An aspartate interrupts a largely nonpolar stretch of helix in the target, a bacterial nitroreductase family protein. The binding site runs from this helix across an exposed strand edge to a group of loops, and a 67-residue minibinder is modelled against it. All structures and changes in binding described here come from computer prediction, with no laboratory measurement.

Target sequence: MAPLVLVFLADLSRIERLGQAQGRDPVGLHYLDTFLMGVIDAALAAQNAVVAAEAMGLGTVYVGGMRNQPEEVAKVLGTPPNVFPVFGLVVGRPDPAKPAAIKPRLPQSAVLHREQYQVPADQSQEIGDYNEALRQFMRTHGMREVDWSAQVVERLGSPEALTGRHRLYEALRNAGFRYTDIDSSTEG

Starting binder sequence: MLNFENVTVVVVENSDDDLKITFGDIELPKSDTDPETRKKTFKKLMKVLRDSGGDDDDDDDEDLFLL

At the outset, binder N6 hydrogen-bonds to that aspartate, target D41. The binder's first strand pairs with the target strand containing V5, V7 and L9, its helix lies against target M66, V73 and V76, and its tail reaches target R155 and R165. Each step makes substitutions in the baseline, the best binder so far, which is replaced only when the prediction improves.

Step 1 makes E5R and L28F, and predicted affinity is essentially unchanged. Binder residue 5 bonds to target R14 through its backbone, which may explain why a charge reversal is tolerated. The phenylalanine settles against target L6, whereas the leucine only grazed L4, but this brings no net benefit.

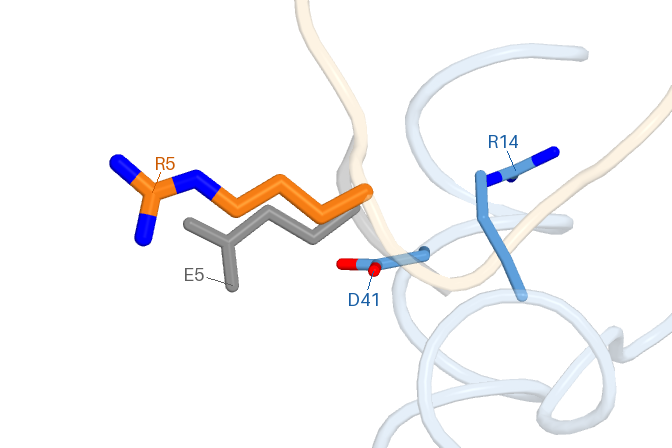
E5R near target R14 and D41, with the old side chain gray, the new one orange and target residues blue. The close-ups each come from a single predicted structure, whose polar contacts are dashed; the text follows the consensus of the predictions, so the two can differ.

With N6D and D59E in step 2, the predicted effect is neutral. The asparagine hydrogen-bonded to target D11 and D41 and rested on L12; the aspartate, now sharing the charge of D41, hardly reaches the target. The asparagine's contacts therefore seem dispensable. Binder residue 59 loses only a faint contact with target R144.

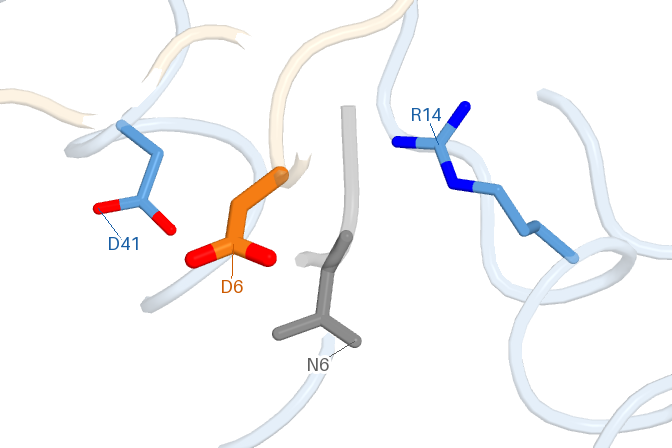
N6D beside target R14 and D41, with the old binder laid onto the new pose.

Step 3 combines L49I, S52Q and D63T, leaving predicted affinity about level. The isoleucine stays on target G65 and M66, leaves V63 and adds a backbone bond to N68. The glutamine gives up the serine's hold on target N68, and the threonine keeps T163 but loses R165. New contacts from binder V48 may offset these losses.

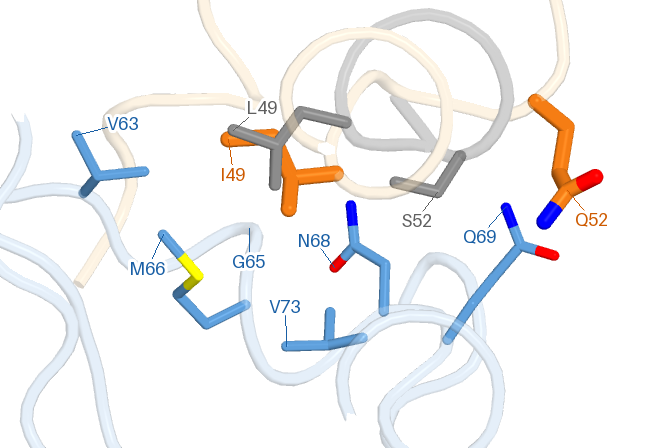
L49I and S52Q among target V63, G65, M66, N68, Q69 and V73.

D63I and L64I, in step 4, are predicted neither to stabilize nor to destabilize the complex. Binder residue 63 largely lets go of target T163 and R165. Residue 64 keeps its backbone bonds to target G64 and G65, an interaction open to leucine and isoleucine alike.

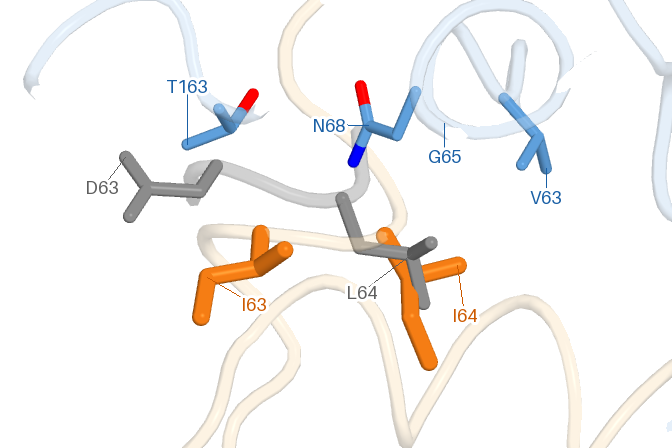
L64I and D63I near target V63, G65, N68 and T163.

Step 5 introduces V10A, S15D, D17L and L64A, and predicted affinity decreases. Binder A10 still pairs with target V7 and touches L77, but neighboring binder V11 loses target L4. The alanine at 64 drops the backbone bonds to target G64 and G65. Either loss could outweigh the new leucine's contact with target P3, which the aspartate at 15 merely brushes. The starting design remains the baseline.

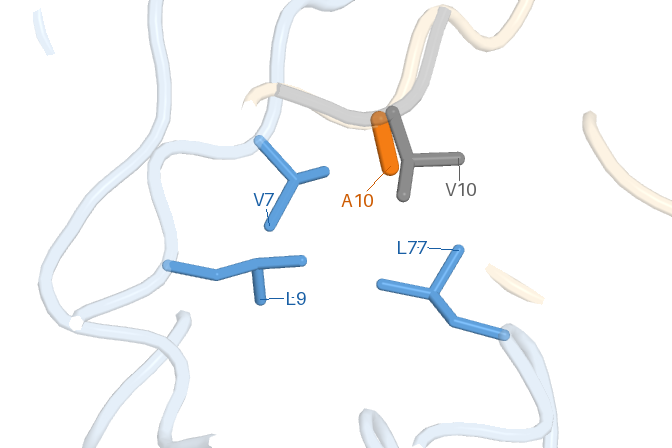
V10A with target V7, L9 and L77.

For I21L and L66Y in step 6, the predicted effect is negligible. Binder residue 21 trades target V91 for L4, L6 and A53, one nonpolar surface for another. The tyrosine reproduces the leucine's contact with target R155 and backbone bond to R165, so the ring appears to add little.

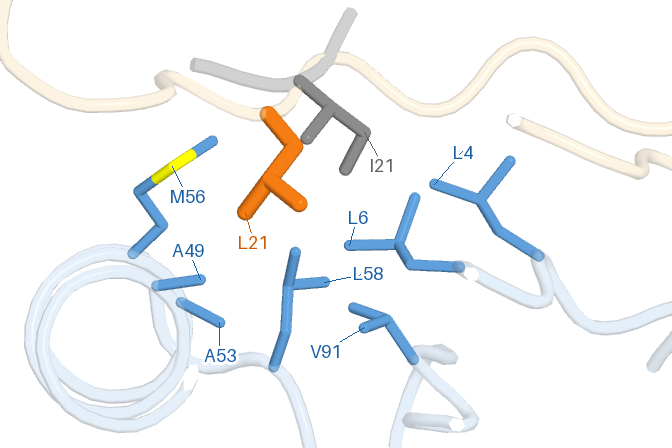
I21L among target L4, L6, A49, A53, M56, L58 and V91.

The step 7 variant, carrying V10A, L19N and L49N, is expected to be a weaker binder. The asparagine at 19 abandons target L4, and binder V11 again loses that residue. The asparagine at 49 hydrogen-bonds to the backbone of target G65 and M66 but no longer packs against M66. Polar bonds plausibly fail to repay the lost nonpolar burial. V10A is a suspect in both this step and step 5, though neither isolates it.

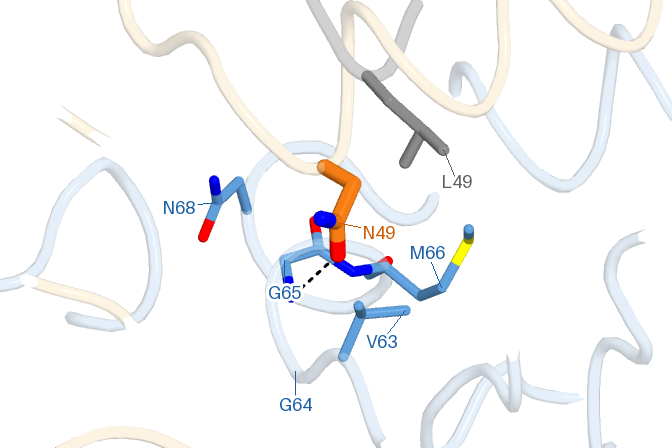
L49N beside target V63, G64, G65, M66 and N68.

Step 8 brings F4Y, E5P, N6F and E13D, and predicted affinity increases. The tyrosine retains target L44 and A45, reaches D41 and hydrogen-bonds to N48. The phenylalanine at 6 keeps the backbone bonds to target D11 and D41 while spreading over I15, T34 and M37. The proline preserves the backbone bond to target R14, and the aspartate stays on L4. The two aromatic residues are the likeliest contributors, but all four substitutions enter the baseline together.

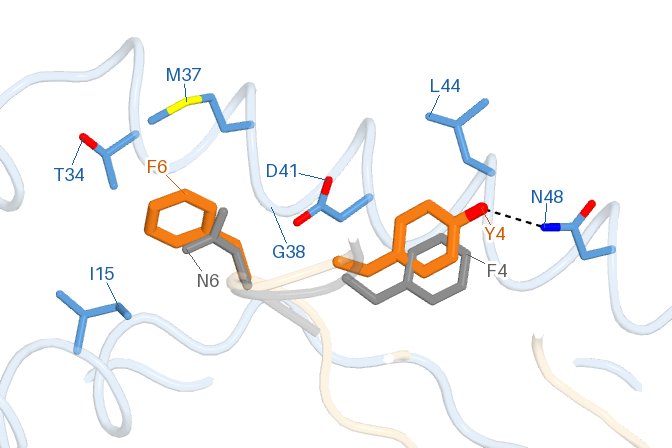
N6F and F4Y against target I15, T34, M37, G38, D41, L44 and N48.

L66I, alone in step 9, makes no appreciable difference to predicted affinity. The isoleucine lies against target R155 as the leucine did, and the tail recovers backbone bonds to target R165 and G64. These extra bonds evidently count for little here, and the leucine stays.

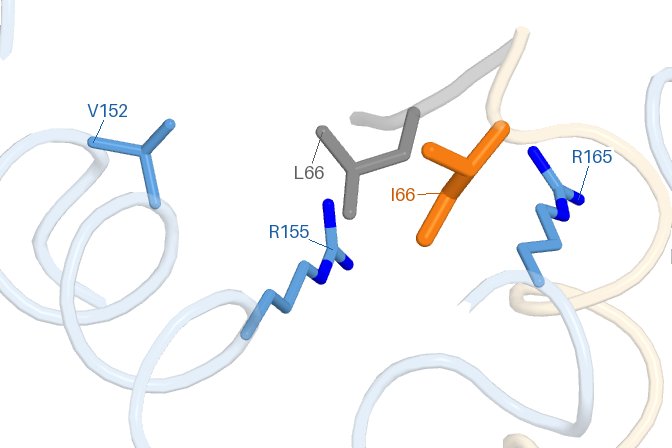
L66I next to target V152, R155 and R165.

In step 10, V12L, F23L and F65Y are predicted to stabilize the complex. The longer leucine at 12 keeps its strand pairing with target V5 and now reaches L77. The leucine at 23 leaves target F8 and sits on A49 and A53, while binder I21 gains target M56 and binder D25 bonds to target N48. The tyrosine only skims target W148, where the phenylalanine lay in a patch including L134 and M138, so the gain more plausibly comes from the strands. All three are carried forward.

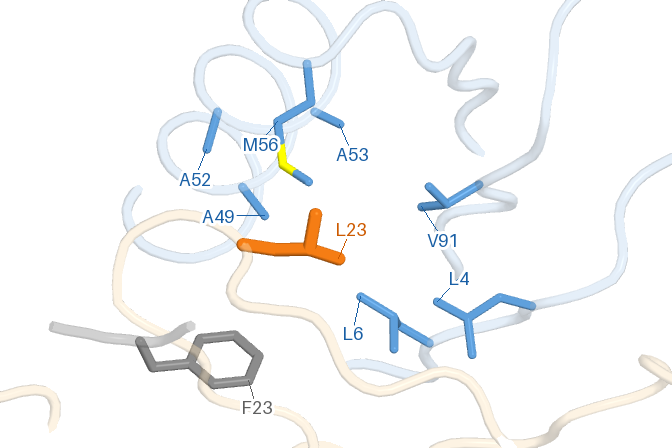
F23L among target L4, L6, A49, A52, A53, M56 and V91, with the old binder laid onto the new pose.

Step 11 makes the single substitution T41K, and the predicted effect is positive. The threonine, on the binder's helix, scarcely met target V76. The lysine is long enough to hydrogen-bond to that residue's backbone, probably an exposed carbonyl near the end of its helix. Binder I21 also picks up target M1. The lysine joins the baseline.

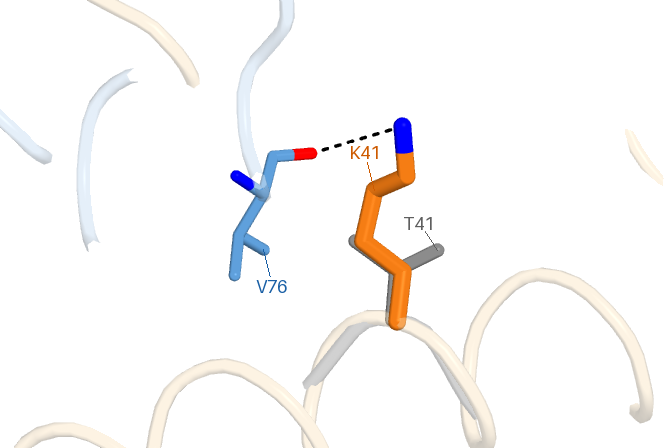
T41K beside target V76.

Predicted affinity decreases with L19F, I21L, L49F and L64R in step 12. Neither the phenylalanine at 19 nor the leucine at 21 holds a lasting contact, so the isoleucine's packing on target M1 and M56 disappears. The arginine forfeits the backbone bonds to target G64 and G65, echoing step 5. Broader coverage of target V63, G65 and M66 by the phenylalanine at 49 apparently cannot compensate, and the set is discarded.

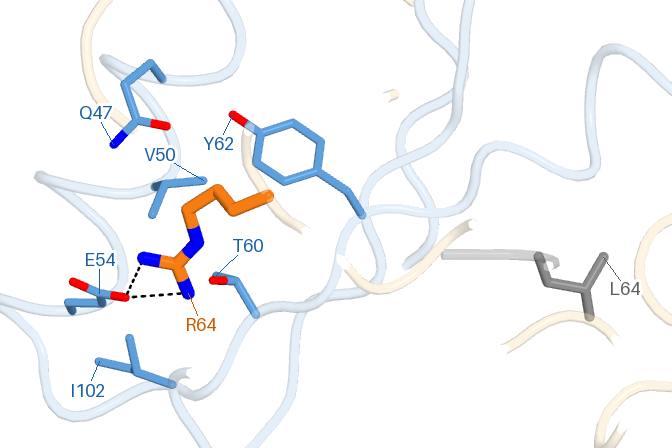
L64R with target Q47, V50, E54, T60, Y62 and I102, the old binder laid onto the new pose.

Step 13 tries D32T and S52G, with a neutral predicted effect. Binder residue 32 is clear of the target in both forms. The glycine sheds the serine's packing on target N68 and Q69 but bonds to N68 through its backbone. As in step 3, the serine appears replaceable.

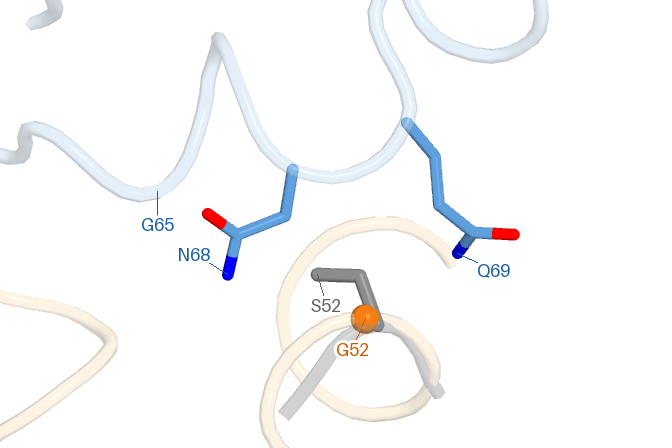
S52G near target G65, N68 and Q69.

L12K, L23K and D51E, in step 14, are predicted to destabilize the complex severely. The leucine at 23 was nestled among target L6, A49, A53 and V91; the lysine contacts none of them, probably because its charge finds no partner on this nonpolar surface. Nearby binder I21, D25 and I26 lose contacts too. The lysine at 12 keeps target V5 and L77, though it also brings charge to a hydrophobic spot. Residue 51 remains peripheral, and the baseline stands.

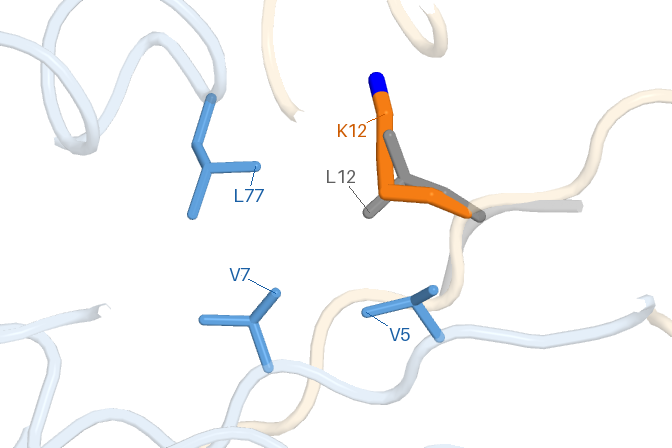
L12K with target V5, V7 and L77.

Step 15 pairs L28I with L66I, and the result is expected to be a stronger binder. Residue 66 keeps target R155 and R165, while residue 28 actually loosens its contact with target L4. Elsewhere, binder Y4 regains its bond to target N48 and binder K41 packs against target V76. L66I was neutral on an earlier baseline, which hints at L28I or the combination, but the local contacts do not explain the gain. Both are retained.

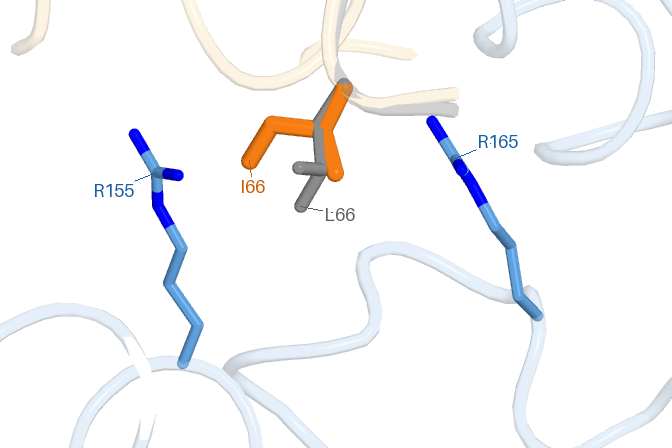
L66I against target R155 and R165.

The predicted effect of F6L, L12M, L45Y and E62M in step 16 is negative. The leucine at 6 keeps target M37 but exchanges I15 and T34 for L12 and G38, and the methionine at 12 leaves target L77. The tyrosine moves from target M66 and V73 to V7 and V76, while binder K41 loses its hold on V76. E62M removes a salt bridge to target R155. With so many changes no single cause stands out, and none is kept.

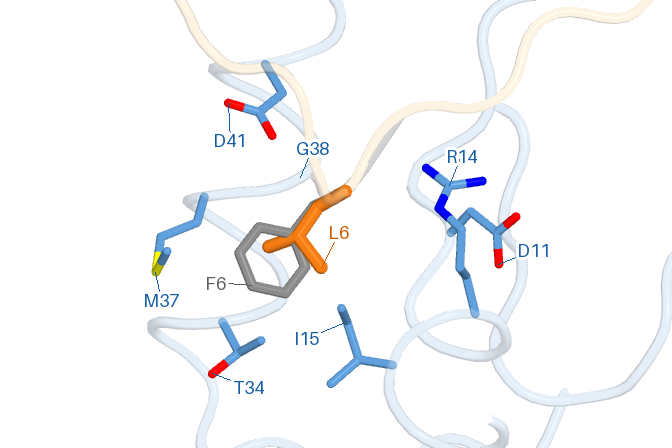
F6L among target D11, R14, I15, T34, M37, G38 and D41.

After K30P and D51E in step 17, predicted affinity holds steady. Binder residue 30 lies away from the target, and residue 51 only grazes target Q69 with either acid. This tolerance suggests that the lysines, rather than D51E, caused the drop in step 14.

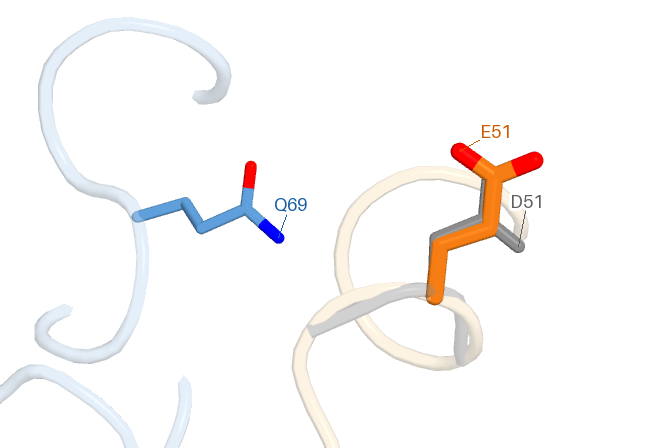
D51E near target Q69.

The best design is thus the baseline from step 15, carrying F4Y, E5P, N6F, V12L, E13D, F23L, L28I, T41K, F65Y and L66I. It is expected to be a much stronger binder than the start, and its interface is predicted with confidence. Binder Y65 lies against target V61 and V63 in this model, so the tail's placement varies between predictions.

Final binder sequence: MLNYPFVTVVVLDNSDDDLKITLGDIEIPKSDTDPETRKKKFKKLMKVLRDSGGDDDDDDDEDLYIL

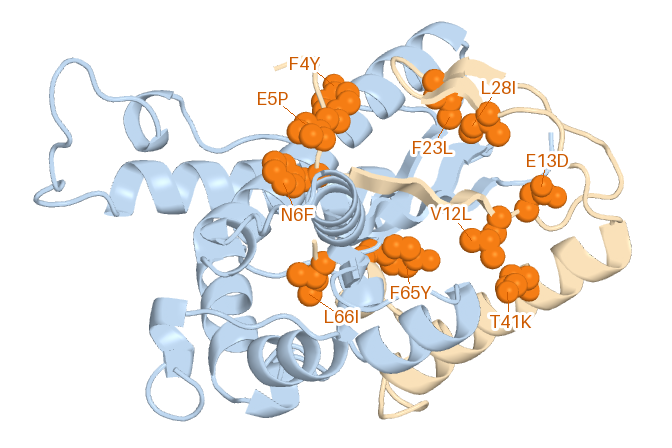
The whole final complex, with the target pale blue, the binder pale orange and side chains that differ from the start as orange spheres.

For this target, the predictions favor a binder strand paired with target V5, V7 and L9, with valine at binder position 10 and leucine at 12 covering target L77. They favor tyrosine at 4 by target L44 and N48, phenylalanine at 6 on target I15, T34 and M37, and aliphatic residues at 21 and 23 over target A49, A53, M56 and V91. On the binder helix, leucines at 45 and 49 suit target M66, and lysine at 41, the only gain traced to a single substitution, reaches the backbone of target V76. In the tail, leucine or isoleucine at 64 supports backbone bonds to target G64 and G65, while 62 offers an acid to target R155.

Binder positions 5, 51, 52 and 63 appear permissive. The predictions argue most strongly against charge at 12 and 23, and more tentatively against alanine at 10, alanine or arginine at 64, and polar replacements for nonpolar packing, although each of these was seen only alongside other substitutions.